The target is a four helix bundle protein from Myxococcota.

Target sequence: MLRIYTDAVELVRAAAQLGEAVRTRSAELARQLERAAISVPLNVAEGAGVRGGHRRARNLTALGSAREVSACLDVIEALGAARVDGAMRARLDRIIGTLVRCTR

Starting nanobody binder, numbered sequentially along the chain: EVQLVESGGRLVRTGGSLRLSCAASGRTENISMVGWFRQAPGKEREVVAAIFDPVDFIWHADFVKGRFTISRDNAKNTVYLQMNSLKPEDTAVYYCAAISVDEEEGTVRLYWGQGTQVTVSS

A model of the two together, with the target as the first chain:
Amino acid sequence: MLRIYTDAVELVRAAAQLGEAVRTRSAELARQLERAAISVPLNVAEGAGVRGGHRRARNLTALGSAREVSACLDVIEALGAARVDGAMRARLDRIIGTLVRCTR
Amino acid sequence: EVQLVESGGRLVRTGGSLRLSCAASGRTENISMVGWFRQAPGKEREVVAAIFDPVDFIWHADFVKGRFTISRDNAKNTVYLQMNSLKPEDTAVYYCAAISVDEEEGTVRLYWGQGTQVTVSS
Repeated sequence: MLRIYTDAVELVRAAAQLGEAVRTRSAELARQLERAAISVPLNVAEGAGVRGGHRRARNLTALGSAREVSACLDVIEALGAARVDGAMRARLDRIIGTLVRCTR
Repeated sequence: EVQLVESGGRLVRTGGSLRLSCAASGRTENISMVGWFRQAPGKEREVVAAIFDPVDFIWHADFVKGRFTISRDNAKNTVYLQMNSLKPEDTAVYYCAAISVDEEEGTVRLYWGQGTQVTVSS
């Protein structure tokens, strides 16, 4: 739980930095990236305080948001809007993998 | 545990300004995030702005960017939300929130204040 939360916070910082670069090309894509990224640690933290189906529901929301971040990164690279750091991709993969395991 | 007490919510006219305060007490050394959320009638609670530690990263939601500013005074354990150019759609109960991280136990907990009502009239 703590490790995924701290990874999610670092993902938010990376997304904010990347969003600054992306905004020149597409303000909408930057907003979508940042919104999705912030949702991950907030839902993880909310789920940590509850049990059962409520925890699973929060982790599923976090997973959906993490997958939205992945989709934003794919679009950013496809448009050549900015360079996506391999470390950011690796961190996101860890977050997604953990959330998949936590939800099934 | 962490306790959060909001203050400063009131009725203001469109275009007005307001400053919310949130006093934190208890085990505040382990706080990883402090922030402001709001909930309008019939809507889900949404994040307005947050400060994440230890990276000291500040984030504002797009719908308030340029109008609202989160800040804090660590000496007073107080978080502020400066709200400018208020619109009727900003009418909501505003909640202070904090996330505490206990590294020894590996636990993460989310705490909420009681909320403070902000009403923006036409």

All structures and outcomes described here are computed predictions for the interface, not measurements.

## Step 1: Ile99→Leu

Ile99→Leu in the binder is expected to lower affinity sharply relative to the starting design, which serves as the template. In CDR3, Ile99 rests against the target's helical residues Tyr5 and Ala45. With leucine, the binder cannot be placed reliably on the target. Leucine keeps the size and hydrophobicity but moves the branch point, which suggests that shape matters here.

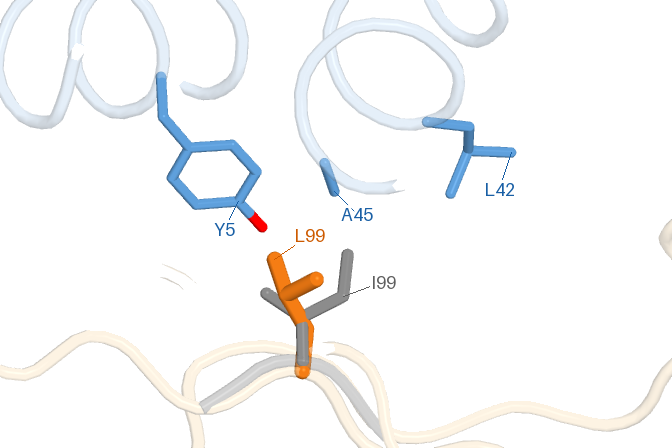
Ile99→Leu, with the old side chain in gray, the new one in orange and target Tyr5, Leu42 and Ala45 in blue. Each close-up shows one of several predicted models, with close polar atoms joined by dashes; the description keeps to bonds found in a majority of the models.

## Step 2: Met33→Trp/Ile99→Ser

For the Met33→Trp/Ile99→Ser variant, predicted binding deteriorates severely. Met33 in CDR1 only grazes target Tyr5 and Leu42 in the template. The variant puts a large ring there, replaces the hydrophobic Ile99 with a small polar residue, and yields no dependable binding geometry. Either mutation could be responsible, and neither is kept.

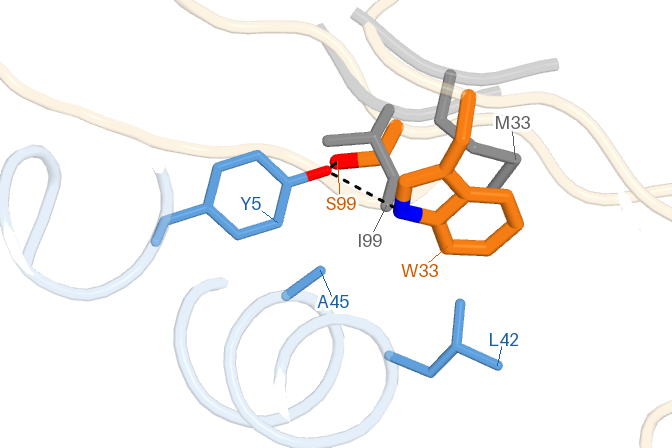
Met33→Trp/Ile99→Ser beside target Tyr5, Leu42 and Ala45.

## Step 3: Ile99→Met/Leu110→Asn

Variant Ile99→Met/Leu110→Asn, modelled against the target, shows a large loss in affinity and is discarded. The template's Leu110, also in CDR3, lies against target Glu46. A flexible methionine and a polar asparagine may together loosen the packing of this loop, but the variant's position is too uncertain to assign new contacts.

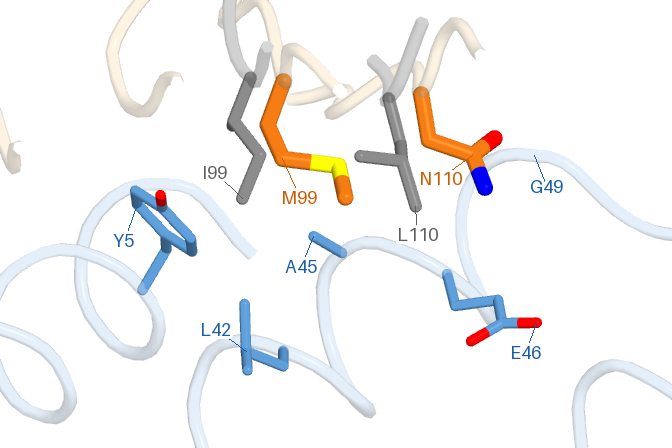
Ile99→Met/Leu110→Asn with target Tyr5, Leu42, Ala45 and Glu46.

## Step 4: Met33→Trp

On its own, Met33→Trp pushes predicted binding far downward, and the template stands. The tryptophan makes fuller contact with target Leu42 than methionine does, and binder Phe52 reaches target Val12, but binder Ser32 loses its packing against target Tyr5. The bulky ring may shift the binder at a cost that the added contacts do not repay.

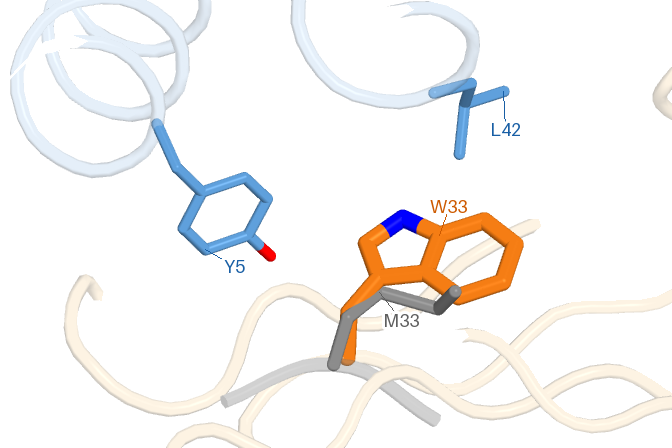
Met33→Trp next to target Tyr5 and Leu42.

## Step 5: Phe52→Met

In the predictions, Phe52→Met appears to compromise binding, so it is not adopted. Phe52 in CDR2 covers target Val9 and Ile38, both on helices. Methionine retains Ile38 and exchanges Val9 for Val12, while binder Ser32 again stops packing against target Tyr5. A flexible chain probably supports this hydrophobic surface less well than a rigid ring.

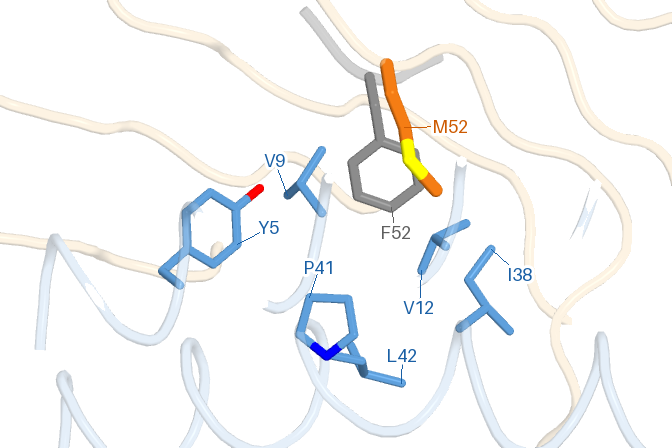
Phe52→Met among target Tyr5, Val9, Val12, Ile38, Pro41 and Leu42.

## Step 6: Phe52→Leu/Asp53→Ile

Phe52→Leu/Asp53→Ile is expected to lower affinity greatly and is not retained. Leu52 keeps target Val9 and touches Arg13 but gives up Ile38, and the packing of binder Ser32 against target Tyr5 disappears. Binder position 53 has no consistent target contact as either residue. Removal of the ring may again contribute, although an indirect effect of Ile53 on the loop is also possible.

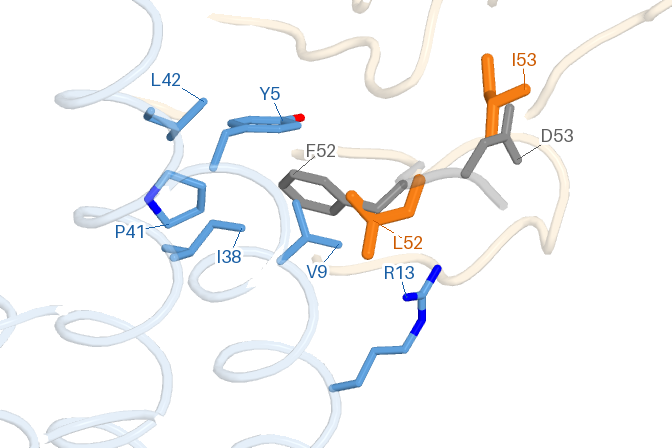
Phe52→Leu/Asp53→Ile with target Tyr5, Val9, Arg13 and Ile38.

## Step 7: Phe57→Asp/Val108→Gln

For the Phe57→Asp/Val108→Gln variant, computed binding falls far below that of the template, which is kept. Phe57 in CDR2 normally meets target Ala16, and Val108 in CDR3 sits among target Leu2, Tyr5 and Ala45. No trustworthy complex emerges for the variant. Both mutations bring polar groups to nonpolar surfaces, where the charged aspartate could be especially costly to bury.

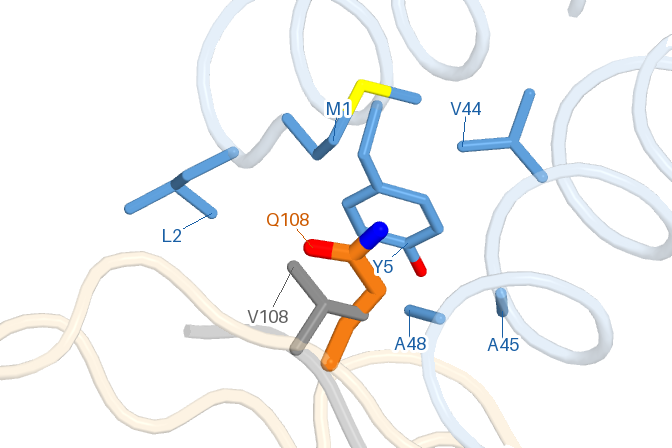
Val108→Gln near target Leu2, Tyr5 and Ala45.

## Step 8: Phe52→Tyr/Val108→Gln

Variant Phe52→Tyr/Val108→Gln shows essentially no change in modelled affinity and does not replace the template. Tyr52 leaves target Val9, lies against Ile38, Pro41 and Leu42, and hydrogen bonds to the Ile38 backbone. Gln108 preserves the valine's contacts and adds a hydrogen bond to the backbone of target Leu2. Binder Met33 also engages target Leu42, and binder Pro54 and Val55 reach target Val9.

The cost of removing water from the polar groups may offset these additions. Because Gln108 is tolerated in this pairing, Asp57 becomes the likelier cause of the loss in step 7.

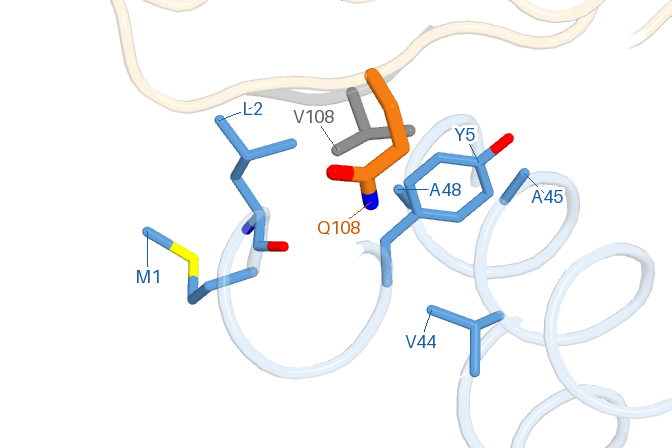
Val108→Gln among target Met1, Leu2, Tyr5, Val44, Ala45 and Ala48.

## Step 9: Ile99→Tyr/Gly106→Val

Ile99→Tyr/Gly106→Val drives predicted binding steeply downward and is set aside. Gly106 in CDR3 only brushes target Met1 and Leu2 in the template, and the variant has no well-defined placement. Tyrosine may be too large for the space beside target Tyr5 and Ala45, or valine may restrict a loop conformation that glycine allows.

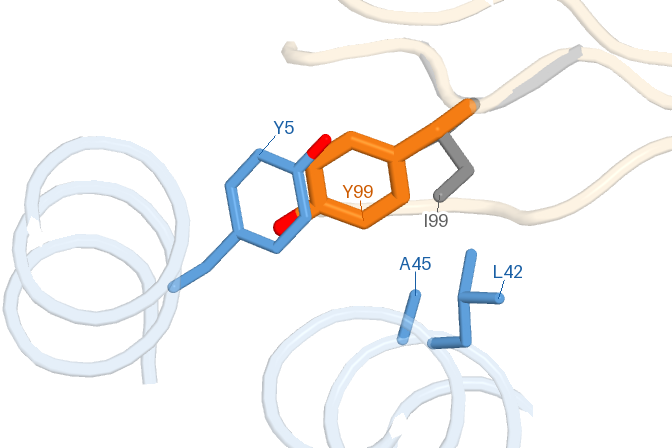
Ile99→Tyr, with the variant laid onto the earlier design's pose, beside target Tyr5, Leu42 and Ala45.

## Step 10: Gly106→Val/Leu110→Arg

As modelled, Gly106→Val/Leu110→Arg appears to compromise binding severely, and the template is unchanged. Val106 now contacts target Leu2, and Arg110 adds a salt bridge to target Glu46 while still lying against it. However, binder Ser32 loses its packing with target Tyr5. The contacts do not readily explain so large a drop, but they show that a new salt bridge need not improve a design.

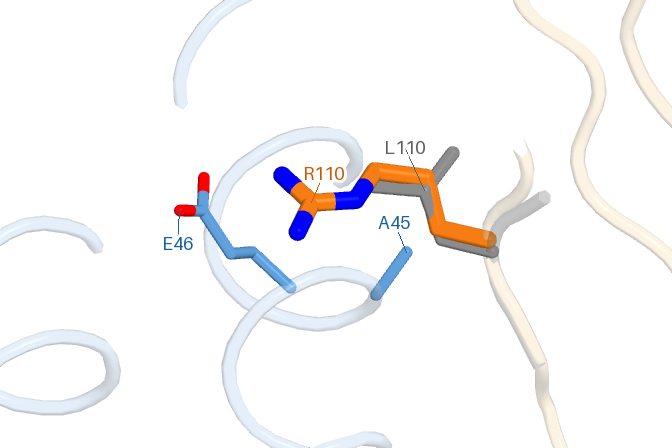
Leu110→Arg beside target Ala45 and Glu46.

## Step 11: Ser32→Phe/Trp59→Phe

Ser32→Phe/Trp59→Phe is expected to reduce affinity heavily and is rejected. In the template, Ser32 of CDR1 both touches and hydrogen bonds to target Tyr5, while Trp59 of CDR2 leans on target Ile38. The variant cannot be positioned with confidence. It replaces the serine hydroxyl with a bulky ring and shrinks the aromatic surface at position 59, and either change could matter.

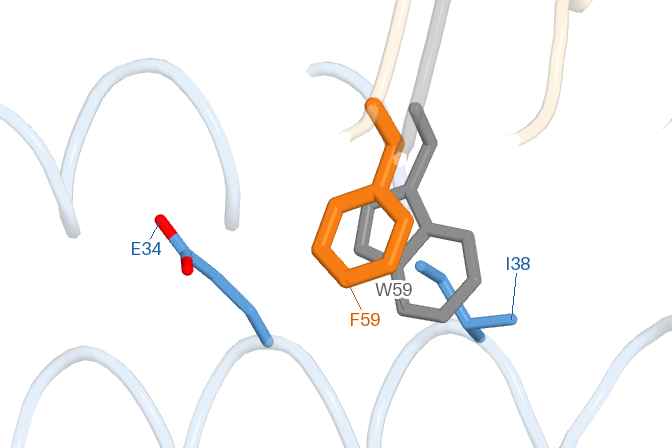
Trp59→Phe next to target Glu34 and Ile38.

## Step 12: Ser32→Met

For the Ser32→Met variant, predicted binding deteriorates sharply, so serine stays. Methionine loses the hydrogen bond and makes only glancing contact with target Tyr5. Packing is also lost between binder Asp62 and target Arg31, and between binder Val108 and target Leu2. This single mutation suggests that a small hydrogen-bonding residue here helps seat the wider interface.

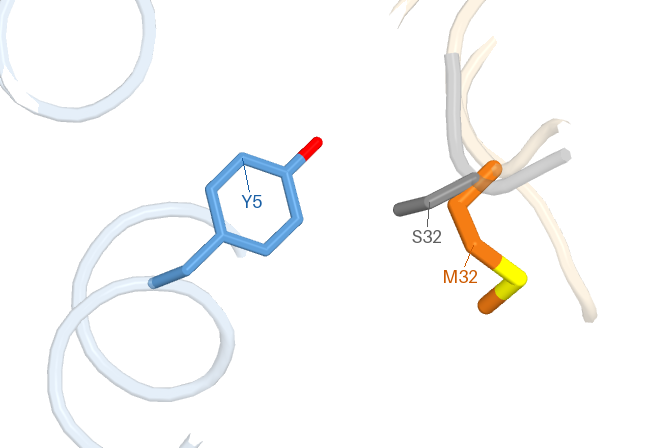
Ser32→Met beside target Tyr5.

## Step 13: Phe57→Tyr

Variant Phe57→Tyr, modelled against the target, shows a gain in affinity and becomes the template. Where phenylalanine contacts only target Ala16, tyrosine spans Val12, Ala16 and Ile38. Binder Met33 and Phe52 now rest on target Leu42, and binder Trp59 reaches target Arg35. Binder Lys65 is no longer close to the like charge of target Arg23.

In exchange, binder Phe52 leaves target Val9, and binder Asp62 stops packing against target Arg31. No hydrogen bond to the target appears for the new hydroxyl, so the benefit probably comes from a better overall fit on the hydrophobic face.

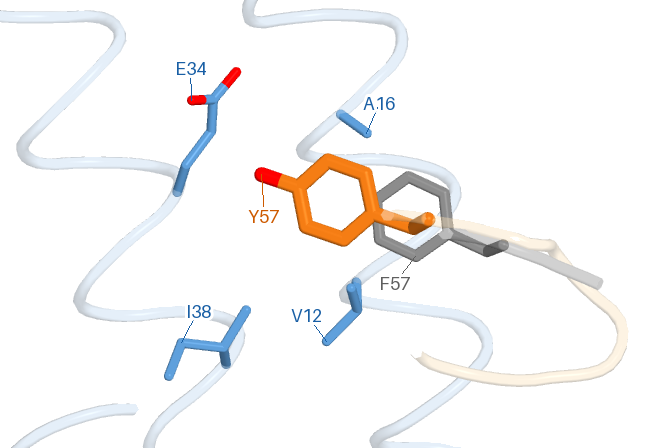
Phe57→Tyr with target Val12, Ala16, Glu34 and Ile38.

## Step 14: Ser32→Ile/Leu110→Asp

Ser32→Ile/Leu110→Asp pushes computed binding far below that of the new template and is dropped. Leu110 in this template contacts target Ala45 and Glu46, so aspartate would bring a negative charge close to another. Isoleucine at position 32 cannot supply the side-chain hydrogen bond to target Tyr5. Both explanations are tentative, since the variant gives no reliable bound structure.

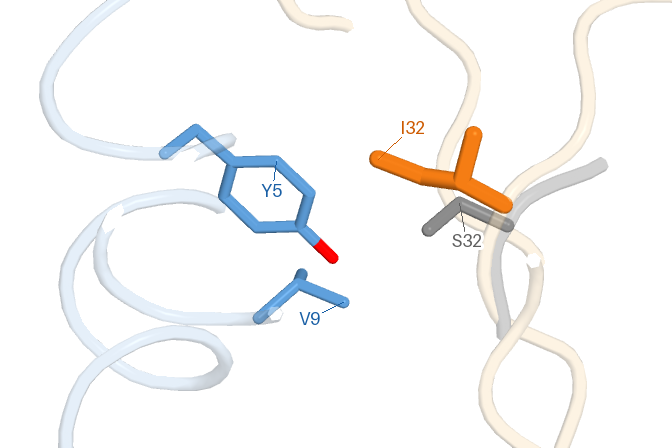
Ser32→Ile near target Tyr5 and Val9.

## Step 15: Ile99→Val

In the predictions, Ile99→Val appears to weaken binding, and isoleucine is retained. Valine still touches target Tyr5 and Ala45, so the contacts alone do not account for the loss. It keeps the beta branch of isoleucine but is one carbon smaller, and may fill the site less completely.

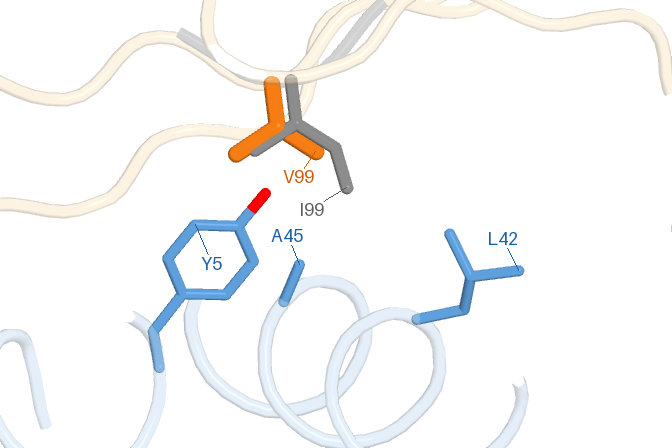
Ile99→Val with target Tyr5, Leu42 and Ala45.

## Step 16: Ser32→Ile

Ser32→Ile alone is expected to lower affinity drastically and is not carried forward. With the serine that bonds to target Tyr5 replaced, the binder again has no dependable placement. This mutation is thus sufficient for a loss like that in step 14, which leaves the separate effect of Asp110 unknown.

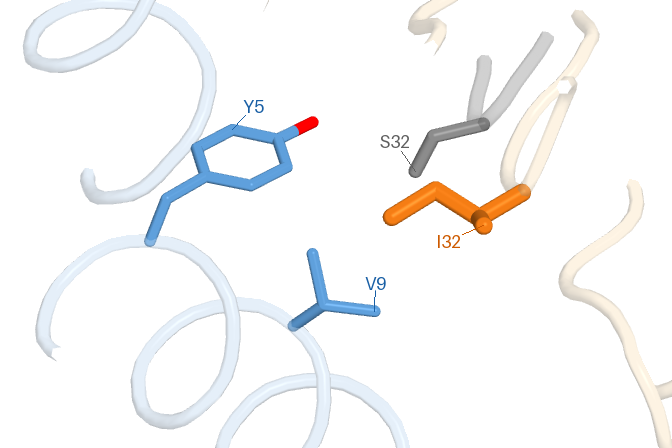
Ser32→Ile beside target Tyr5 and Val9.

## Step 17: Val55→Ile/Leu110→Met

For the Val55→Ile/Leu110→Met variant, predicted binding improves, and both mutations join the template. Val55 in CDR2 contacts only target Arg13, whereas the longer isoleucine also reaches Val9 and Val12. Met110 lies against target Ala45 and Glu46, as leucine does. The wider hydrophobic coverage at position 55 is a plausible source of the gain, but neither mutation is tested alone.

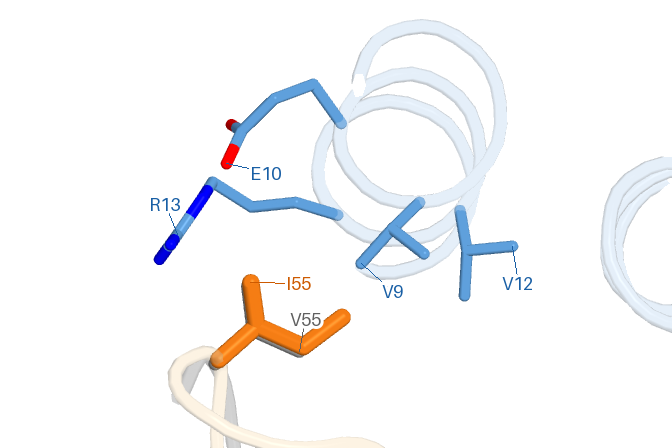
Val55→Ile among target Val9, Glu10, Val12 and Arg13.

## Step 18: Ile55→Asp/Asp102→Trp

Variant Ile55→Asp/Asp102→Trp shows a loss in computed affinity and is not adopted. Asp55 trades packing against target Val9, Val12 and Arg13 for a salt bridge with Arg13. Position 102 in CDR3 only skims target Leu2 as either residue. Binder Asp53 gains a backbone hydrogen bond with target Arg13, and binder Asp62 regains its packing with target Arg31.

Meanwhile, binder Phe52 shifts from target Pro41 and Leu42 to Val9, and binder Met33 also releases Leu42. The new polar contacts seem not to compensate for the lost hydrophobic ones, although Trp102 may contribute too.

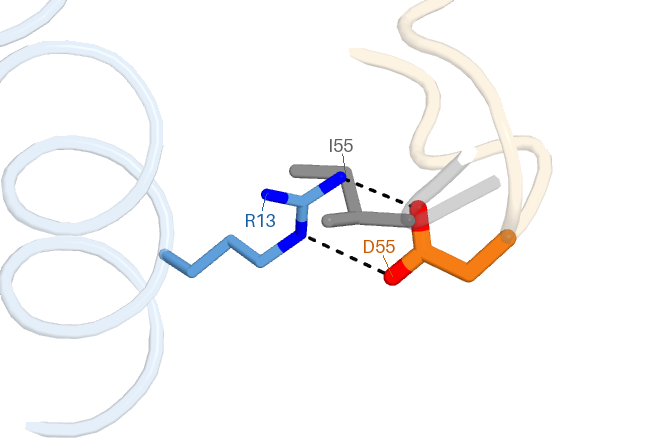
Ile55→Asp beside target Arg13, with the old binder laid onto the new pose.

## The resulting design and what the target favors

The best design is the template from step 17, carrying Val55→Ile/Phe57→Tyr/Leu110→Met. It is predicted to bind far better than the starting design, with a confidently modelled interface.

Final sequence: EVQLVESGGRLVRTGGSLRLSCAASGRTENISMVGWFRQAPGKEREVVAAIFDPIDYIWHADFVKGRFTISRDNAKNTVYLQMNSLKPEDTAVYYCAAISVDEEEGTVRMYWGQGTQVTVSS

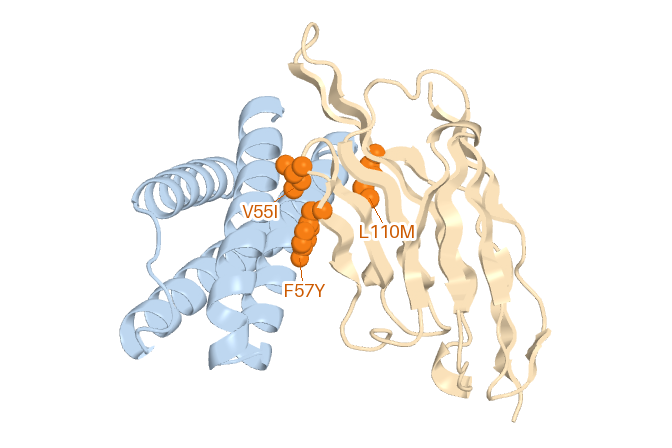
The whole final complex, with the target in pale blue, the binder in pale orange and the side chains that differ from the start as orange spheres.

The predictions favor close hydrophobic coverage of the target's helices, with a precise fit around target Tyr5. There, the binder does best with the small, hydrogen-bonding Ser32 and with Ile99, for which even leucine and valine are poorer substitutes. Binder Val101 and Val108 extend this patch to target Leu2, and a nonpolar chain at position 110 covers target Ala45 and Glu46.

In CDR2, the predictions favor an aromatic ring at position 52 over target Ile38, Pro41 and Leu42, isoleucine at 55 against target Val9, Val12 and Arg13, and tyrosine at 57 across target Val12, Ala16 and Ile38. Binder Trp59 covers target Arg35 and Ile38. Binder Met33 and the framework residues Phe37 and Val47 surround target Leu42, and binder Asp62 forms a salt bridge with target Arg31.

The predictions disfavor larger nonpolar residues at binder position 32, tryptophan at 33, loss of the ring at 52 and reshaping of 99. Charged residues at 55, 57 and 110 also accompany losses, though only in paired mutations. On this target, preserving nonpolar packing and the Tyr5 contact is predicted to serve a binder better than adding salt bridges.